# Substitutions in a minibinder against a Streptomycetaceae TIR domain-containing protein

The starting design was an 88-residue minibinder that lay against a TIR domain-containing protein from Streptomycetaceae, mainly through its first helix. All structures, and all verdicts on binding, were computed rather than measured.

Target: MLEDPRRGEPRSSVQQPYGFLSYGRTPHVPESDRPPDDRLIRFHSKLTDDLMELTDLDAKIPAVYLDRRIPLGSAWEDELKRRLARCQVLVPVLSRRLFTSEWCALEWECFQRRQQLHRERGTFTRNAIVPVLWNPLRPDEIPRPYSDLQYTHQDFGDDYPTVGLLGLQTHGRHKTFNKVVYQLAQKIVEVAVSARLEPCDPSVFDDLFDSLNGSAGEEH

Starting binder: MSVKEMSEAQKDLFFDDLIFAMNVVEVEGQPKEVAETLQEFSKLAVEGKLTEEVKEKLKRLVREHYPNSKKGKQMLKAIKRVAELVAQ

A model of the two together, with the target as the first chain:
């Protein structure tokens, strides 16, 4: 009984997903034979593969969340809170649609609050937000708070900042796309390790979600 | 079992399957009866109150509206997995 020491079992903190892709949803064009957000899904798949290659993450844990919103009201909102409370790095996928998305703004505010709460526990925390350019954007098109972040990633090479992740795919630069996504995965792991952002109680986001529901009238 | 009782891994599977099913309906023209039944299925599944009647109705509608399609078959598998998870 009293001889049952902690077995020195590995600190089995539940492994966390590395990232959360926050993105502006592309509307479905009825005449199109291409699914909405097909290229984003391809990006998510490649990033997932690279994160799994670079880490020891359990295969049953999502390496990076892709937030494809569902119209389940509070149940979906609870799931979104859970995901924002668990991920280690927020990855805003910068596009004009993201900048006008109230849901992406909510995700940002939730993650910022989570980071602030973590800092208040007395541990300095590196900013755990790694934005990426989806499409070509001039610096003056990128609003605060995203304009204050490193989104150009000079180590990604010269093509990425001029055409974004979307452009690398559509212009047939698949080798460069794969290289950039791998470098992004490395950066996400580096940021996750240095930030050490621990999960929070998802209920800390409740008032932020309540404010949006009062003003939004969303399709969810 | 309701979603509130699920483990983190179970929640990931549950919502991925529901999101997939909803995306199929959105892309494939959103037949009203399928969309409404999927919504009812999803709400009941979240609450752990999914019935065989609603599940079988949804499966029937999916077969009727998406016969012999790859996405329809994948949707049926997602529906089955969600129902099995809730039944635990």
């Amino acid at each position: 009984m009293l001889e049952d020491p902690r077995r020195g079992e590995p600190r089995s903190s539940v492994q966390q997903p590395y990232g959360f892709l926050s993105y502006g949803r592309t509307p479905h064009v009825p005449e199109s034979d291409r699914p909405p957000d097909d290229r984003l899904i391809r990006f998510h798949s490649k990033l997932t593969d690279d994160l799994m290659e670079l880490t020891d993450l359990d295969a049953k844990i999502p390496a990076v969340y892709l937030d494809r919103r569902i119209p389940l009201g509070s149940a979906w909102e609870d799931e979104l809170k859970r995901r924002l409370a668990r991920c280690q790095v927020l990855v805003p996928v910068l596009s004009r649609r993201l900048f006008t998305s109230e849901w992406c703004a909510l995700e940002w505010e939730c993650f910022q609050r989570r980071q602030q709460l973590h800092r208040e526990r007395g541990t300095f925390t590196r900013n755990a937000i790694v934005p990426v350019l989806w499409n070509p954007l001039r610096p003056d098109e990128i609003p605060r708070p995203y304009s204050d972040l490193q989104y150009t990633h000079q180590d990604f090479g010269d093509d990425y900042p001029t055409v974004g992740l979307l452009g690398l795919q559509t212009h047939g630069r698949h080798k460069t796309f794969n290289k950039v996504v791998y470098q992004l995965a490395q950066k996400i792991v580096e940021v996750a390790v240095s930030a050490r952002l621990e999960p929070c109680d998802p209920s800390v986001f409740d008032d932020l979600f309540d404010s949006l529901n009062g003003s939004a009238g969303e399709e969810h | 079992m309701s979603v509130k009782e699920m483990s983190e891994a179970q929640k990931d599977l549950f919502f991925d399957d529901l999101i997939f099913a909803m995306n199929v309906v959105e892309v494939e023209g959103q037949p009203k009866e399928v969309a409404e039944t999927l919504q009812e299925f999803s709400k009941l599944a979240v609450e752990g109150k999914l019935t065989e009647e609603v599940k079988e109705k949804l499966k029937r509608l999916v077969r009727e509206h998406y016969p012999n399609s790859k996405k329809g078959k994948q949707m049926l598998k997602a529906i089955k997995r969600v129902a099995e998870l809730v039944a635990q």

On binder helix 1, Glu8 and Asp12 formed salt bridges with target Arg82 and Arg86, while Lys11 rested against Arg82. Further along, the binder's Phe15 lay on target Glu79, and its Ile19 and Met22 covered target Ile70. From helix 2, Val46 reached target Leu72.

Each candidate was compared with its parent, meaning the best design up to that point. All substitutions were in the binder.

## Glu26Arg and Ser42Thr

Glu26 on helix 1 had no steady partner, and Ser42 on helix 2 only grazed target Leu72. With both substitutions, predicted affinity fell, so the parent stayed. Thr42 settled against Leu72 and Arg26 against target Pro36, but Arg26 also approached target Arg25 and Arg68. Charge repulsion probably outweighed the added packing.

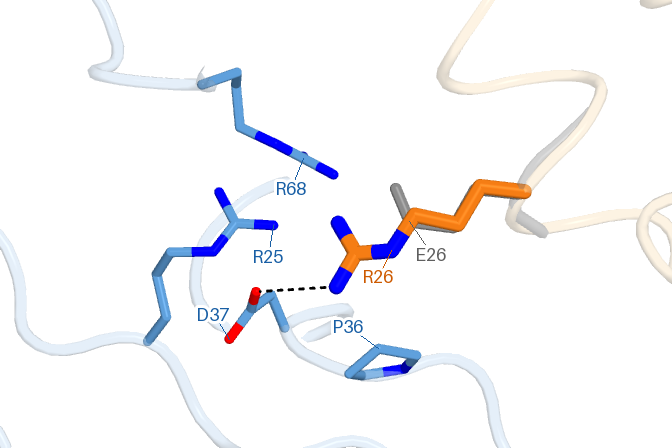
Glu26Arg, with the old binder overlaid on the new pose: old side chain gray, new one orange, and target Arg25, Pro36 and Arg68 blue. The close-ups each come from a single predicted structure, whose polar contacts are dashed; the text counts only contacts that most of the models share.

## Phe15Ile and Val27Ala

Phe15 lay against target Glu79, while Val27 made no lasting contact. Of parent and candidate, the better predicted binder was the parent, by far. The candidate could not be placed reliably, leaving no contacts to interpret. Losing the broad aromatic ring was a plausible cause.

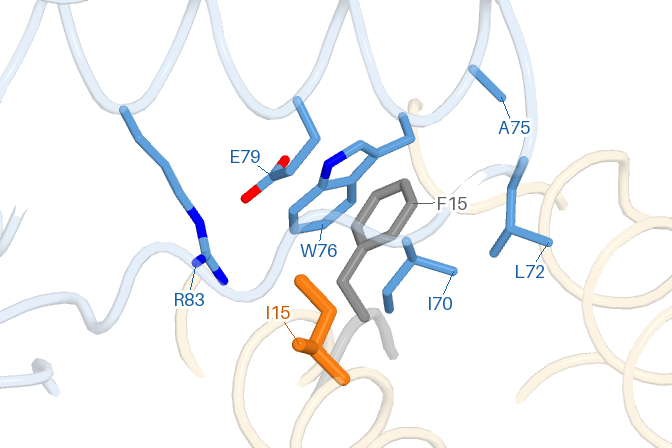
Phe15Ile among target Ile70, Trp76 and Glu79.

## Glu8Lys and Phe15Ser

Glu8 paired with target Arg82 and Arg86, and Phe15 met target Glu79. This candidate's modelled binding was far weaker than the parent's. No trustworthy pose emerged. Either a positive charge facing two arginines or a small polar group replacing the ring could have been responsible.

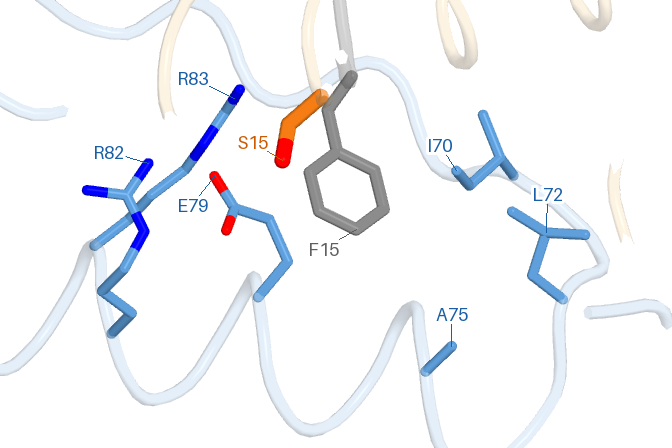
Phe15Ser overlaid on the parent's pose, near target Ile70, Glu79 and Arg82.

## Glu8Asp and Ile19Leu

Glu8 bridged target Arg82 and Arg86, and Ile19 touched target Ile70. The candidate was predicted to bind better and became the parent. Asp8 kept both salt bridges, suggesting that a shorter acid sufficed, and Leu19 contacted target Arg68 as well as Ile70. Binder Asn23 also gained a hydrogen bond to Arg68, and binder Val27 met target Pro35. Neither substitution could be credited alone.

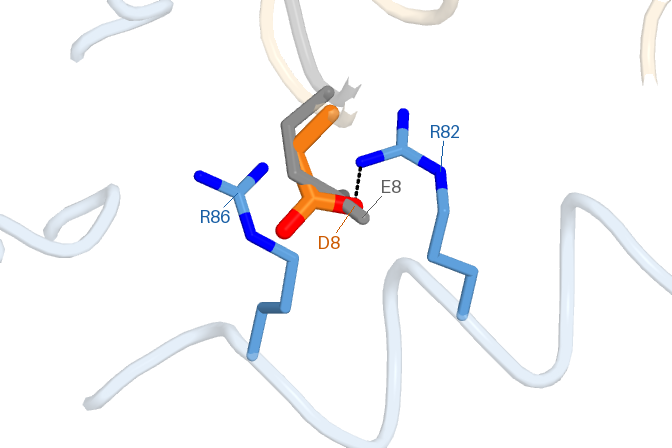
Glu8Asp beside target Arg82 and Arg86.

## Asp8Gln and Leu19Ala

Asp8 held target Arg82 and Arg86, while Leu19 lay across target Arg68 and Ile70. With these substitutions, computed affinity dropped sharply. Gln8 hydrogen-bonded to target Glu79 instead, and Ala19 kept the same neighbours with a smaller side chain. Salt bridges from binder Asp12 to Arg82 and binder Glu26 to Arg68 also disappeared, so poorer charge pairing probably contributed.

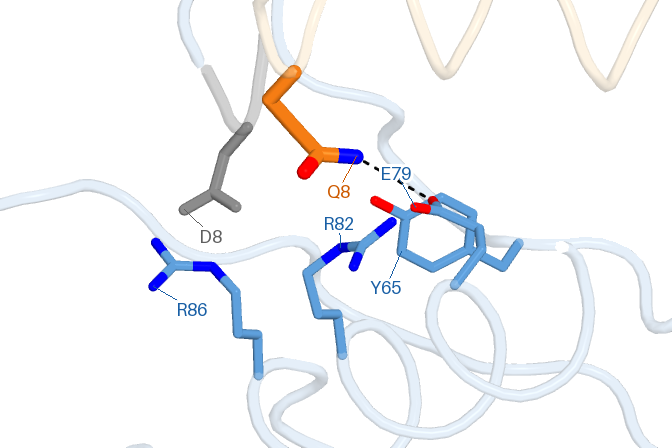
Asp8Gln with target Glu79, Arg82 and Arg86.

## Lys11Gly and Asn23Ser

Lys11 leaned on target Arg82 despite their like charges, and Asn23 hydrogen-bonded to target Arg68. Between the two designs, the predictions strongly favored the parent. Both new residues merely brushed those arginines. Glycine at 11 may have cost both packing and helix stability, though it was not tested alone.

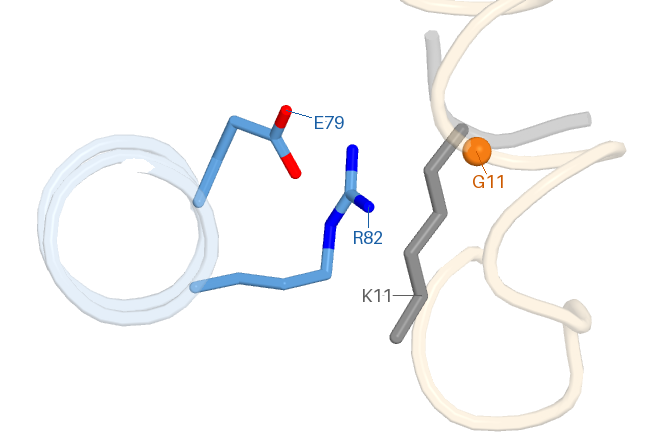
Lys11Gly near target Glu79 and Arg82.

## Asp12Glu and Gln39Glu

Asp12 touched target Pro62, hydrogen-bonded to target Tyr65 and bridged target Arg82 and Arg86. On helix 2, Gln39 hydrogen-bonded to the backbone of target Pro71. Binding was computed to be much weaker than the parent's. Glu12 lost Tyr65 and Arg86, and Glu39 touched Pro71 without the bond. The longer acid at 12 probably fitted poorly, and glutamate lacks glutamine's side-chain hydrogen-bond donor.

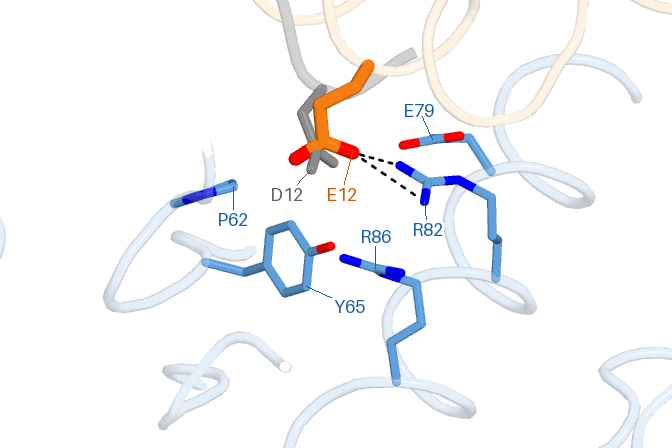
Asp12Glu amid target Pro62, Tyr65, Arg82 and Arg86.

## Phe15Met and Glu26His

In this parent, Phe15 contacted target Ile70, Trp76 and Glu79, while Glu26 touched target Pro36 and paired with target Arg68. The candidate was a far worse predicted binder. Met15 retained only Glu79, and His26 only Pro36. A flexible chain apparently could not cover the same surface as the ring, though the lost salt bridge may have mattered too.

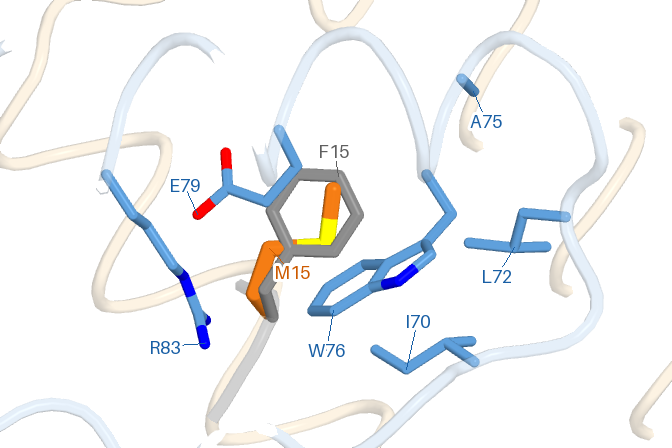
Phe15Met beside target Ile70, Trp76 and Glu79.

## Phe15Arg and Leu18Asn

Phe15 occupied that same patch, and nearby Leu18 skimmed target Leu72. When the binder carried both substitutions, its expected affinity fell steeply. There was no dependable pose to inspect, but placing polar groups against a largely hydrophobic surface was a likely problem.

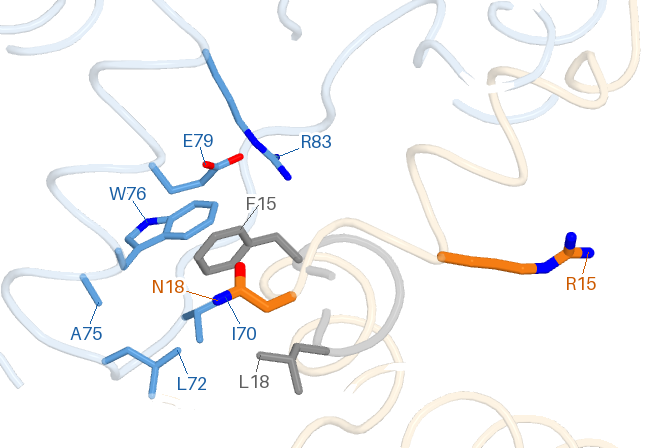
Phe15Arg and Leu18Asn overlaid on the parent's pose, with target Ile70, Leu72 and Trp76.

## Met22Tyr and Val27Gln

Met22 rested on target loop residues Ile70 and Pro71, and Val27 on target Pro35. The better modelled binder of the two was the candidate, which became the parent. Tyr22 and Gln27 kept the same partners, so the contacts alone did not explain the gain. An aromatic ring may simply have suited the flat face of Pro71.

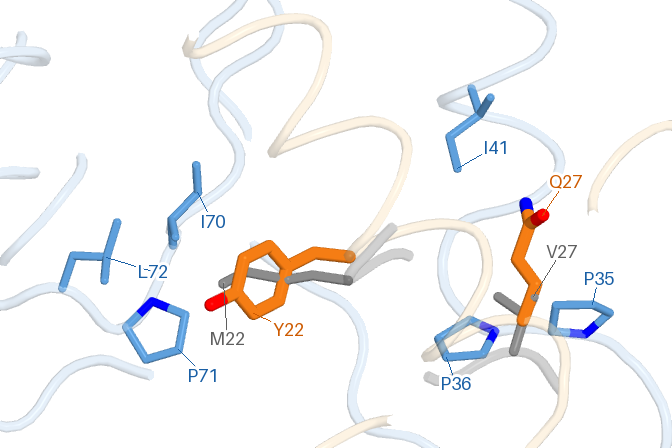
Met22Tyr and Val27Gln with target Pro35, Ile70 and Pro71.

## Leu19Trp and Gln27Met

Leu19 contacted target Arg68 and Ile70, and Gln27 contacted target Pro35. Predicted binding was about on par with the parent's, so the parent stayed. Trp19 kept only Arg68, Met27 remained on Pro35, and binder Asp16 lost a salt bridge to target Arg83. The contacts did not show why these losses were tolerated.

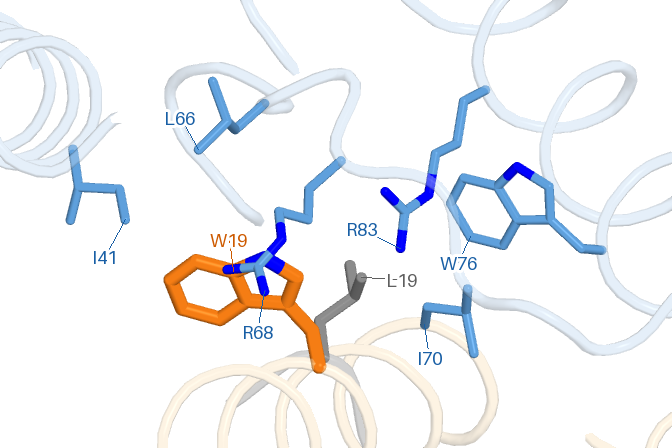
Leu19Trp near target Arg68, Ile70 and Arg83.

## Glu26Met and Gln27Asn

Glu26 now bridged target Arg25 and Arg68 and touched target Pro36, while Gln27 sat on target Pro35. The candidate was computed to be about as good a binder as the parent and was not carried forward. Asn27 kept Pro35, but Met26 found no steady partner. This suggested that the salt bridges at 26 added little.

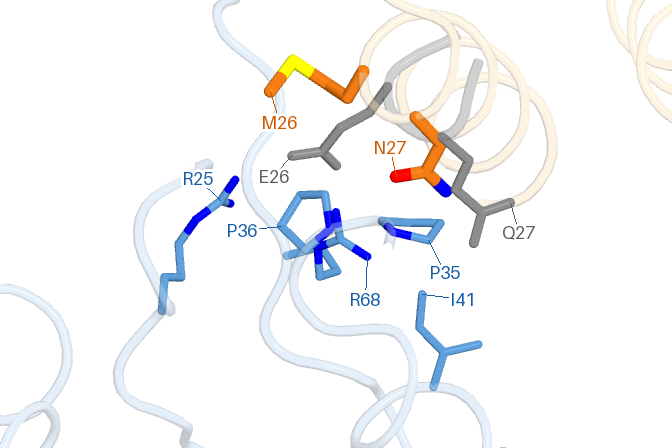
Glu26Met and Gln27Asn with target Arg25, Pro35, Pro36 and Arg68.

## Asp8Tyr and Asp12Glu

Both aspartates paired with target Arg82 and Arg86. With the two replaced, predicted affinity fell far below the parent's. Tyr8 lay against the arginines without balancing their charge, and Glu12 kept target Tyr65 and Arg82 but lost Arg86. Packing seemed a poor replacement for these salt bridges.

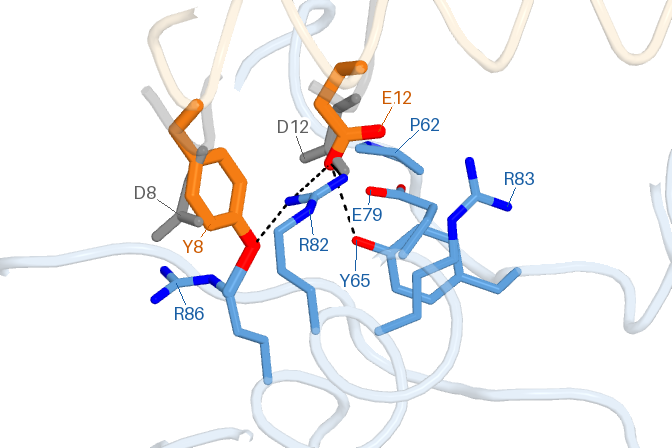
Asp8Tyr and Asp12Glu facing target Tyr65, Arg82 and Arg86.

## Leu19Ile and Asn23Gly

Leu19 lay on target Arg68 and Ile70, and Asn23 hydrogen-bonded to Arg68. Of the two designs, the candidate was the better predicted binder, and it became the parent. The restored Ile19 also reached target Trp76, and binder Phe15 regained contact with Ile70, while Gly23 scarcely touched Arg68. Closer hydrophobic packing may have outweighed the lost bond. That bond's apparent dispensability also pointed toward Lys11Gly as the trouble in the earlier pairing with Asn23Ser.

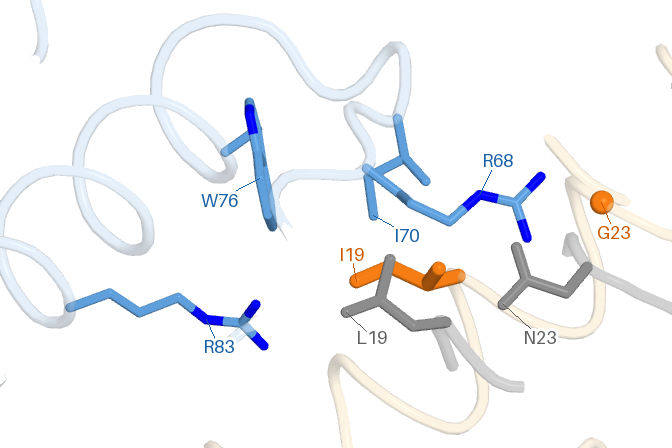
Leu19Ile and Asn23Gly beside target Arg68, Ile70 and Trp76.

## Asp12Ser and Gln39Lys

Asp12 linked target Tyr65, Arg82 and Arg86, and Gln39 bonded to the backbone of target Pro71. Modelled binding was weaker than that of the parent, which was retained. Ser12 still touched target Pro62 and hydrogen-bonded to Arg82 but lost Tyr65 and the salt bridges, while Lys39 hardly reached Pro71. Either loss could have explained the decline.

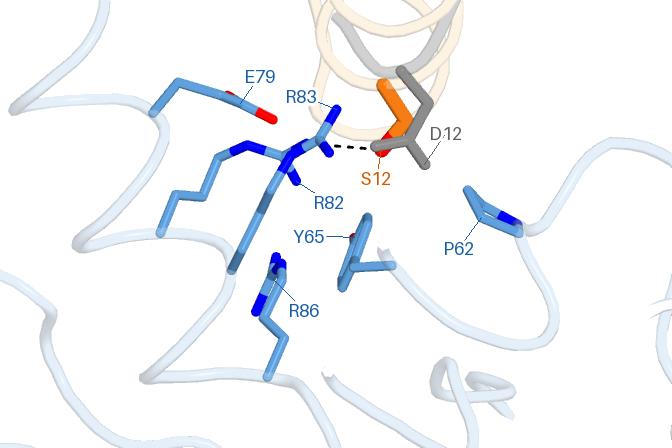
Asp12Ser among target Pro62, Tyr65, Arg82 and Arg86.

## What this target wants from a binder

The best design came from the Leu19Ile and Asn23Gly candidate. It differed from the start by Glu8Asp, Met22Tyr, Asn23Gly and Val27Gln, and was predicted to bind far better, with a confidently modelled interface.

Final binder: MSVKEMSDAQKDLFFDDLIFAYGVVEQEGQPKEVAETLQEFSKLAVEGKLTEEVKEKLKRLVREHYPNSKKGKQMLKAIKRVAELVAQ

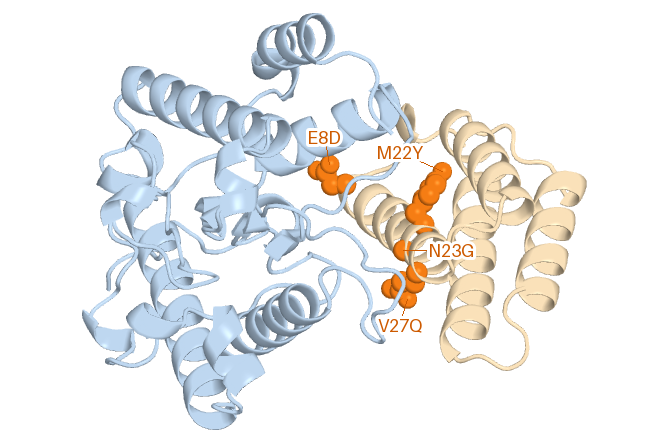
The final complex, with the target pale blue, the binder pale orange and side chains that differ from the start as orange spheres.

Because substitutions came in pairs, preferences at single positions remained inferences. The predictions favored aspartates at binder positions 8 and 12, facing target Arg82 and Arg86, with Lys11 alongside. They also favored Phe15 and Ile19 over target Ile70 and Trp76, and Tyr22 and Gln39 at target Pro71. Binder positions 26 and 27 looked more permissive, and position 23 did not appear to need its hydrogen bond.

The predictions went against candidates that replaced Phe15, removed the acid at 8, lengthened or neutralized Asp12, put glycine at 11, or brought a positive charge at 26 toward target Arg25 and Arg68.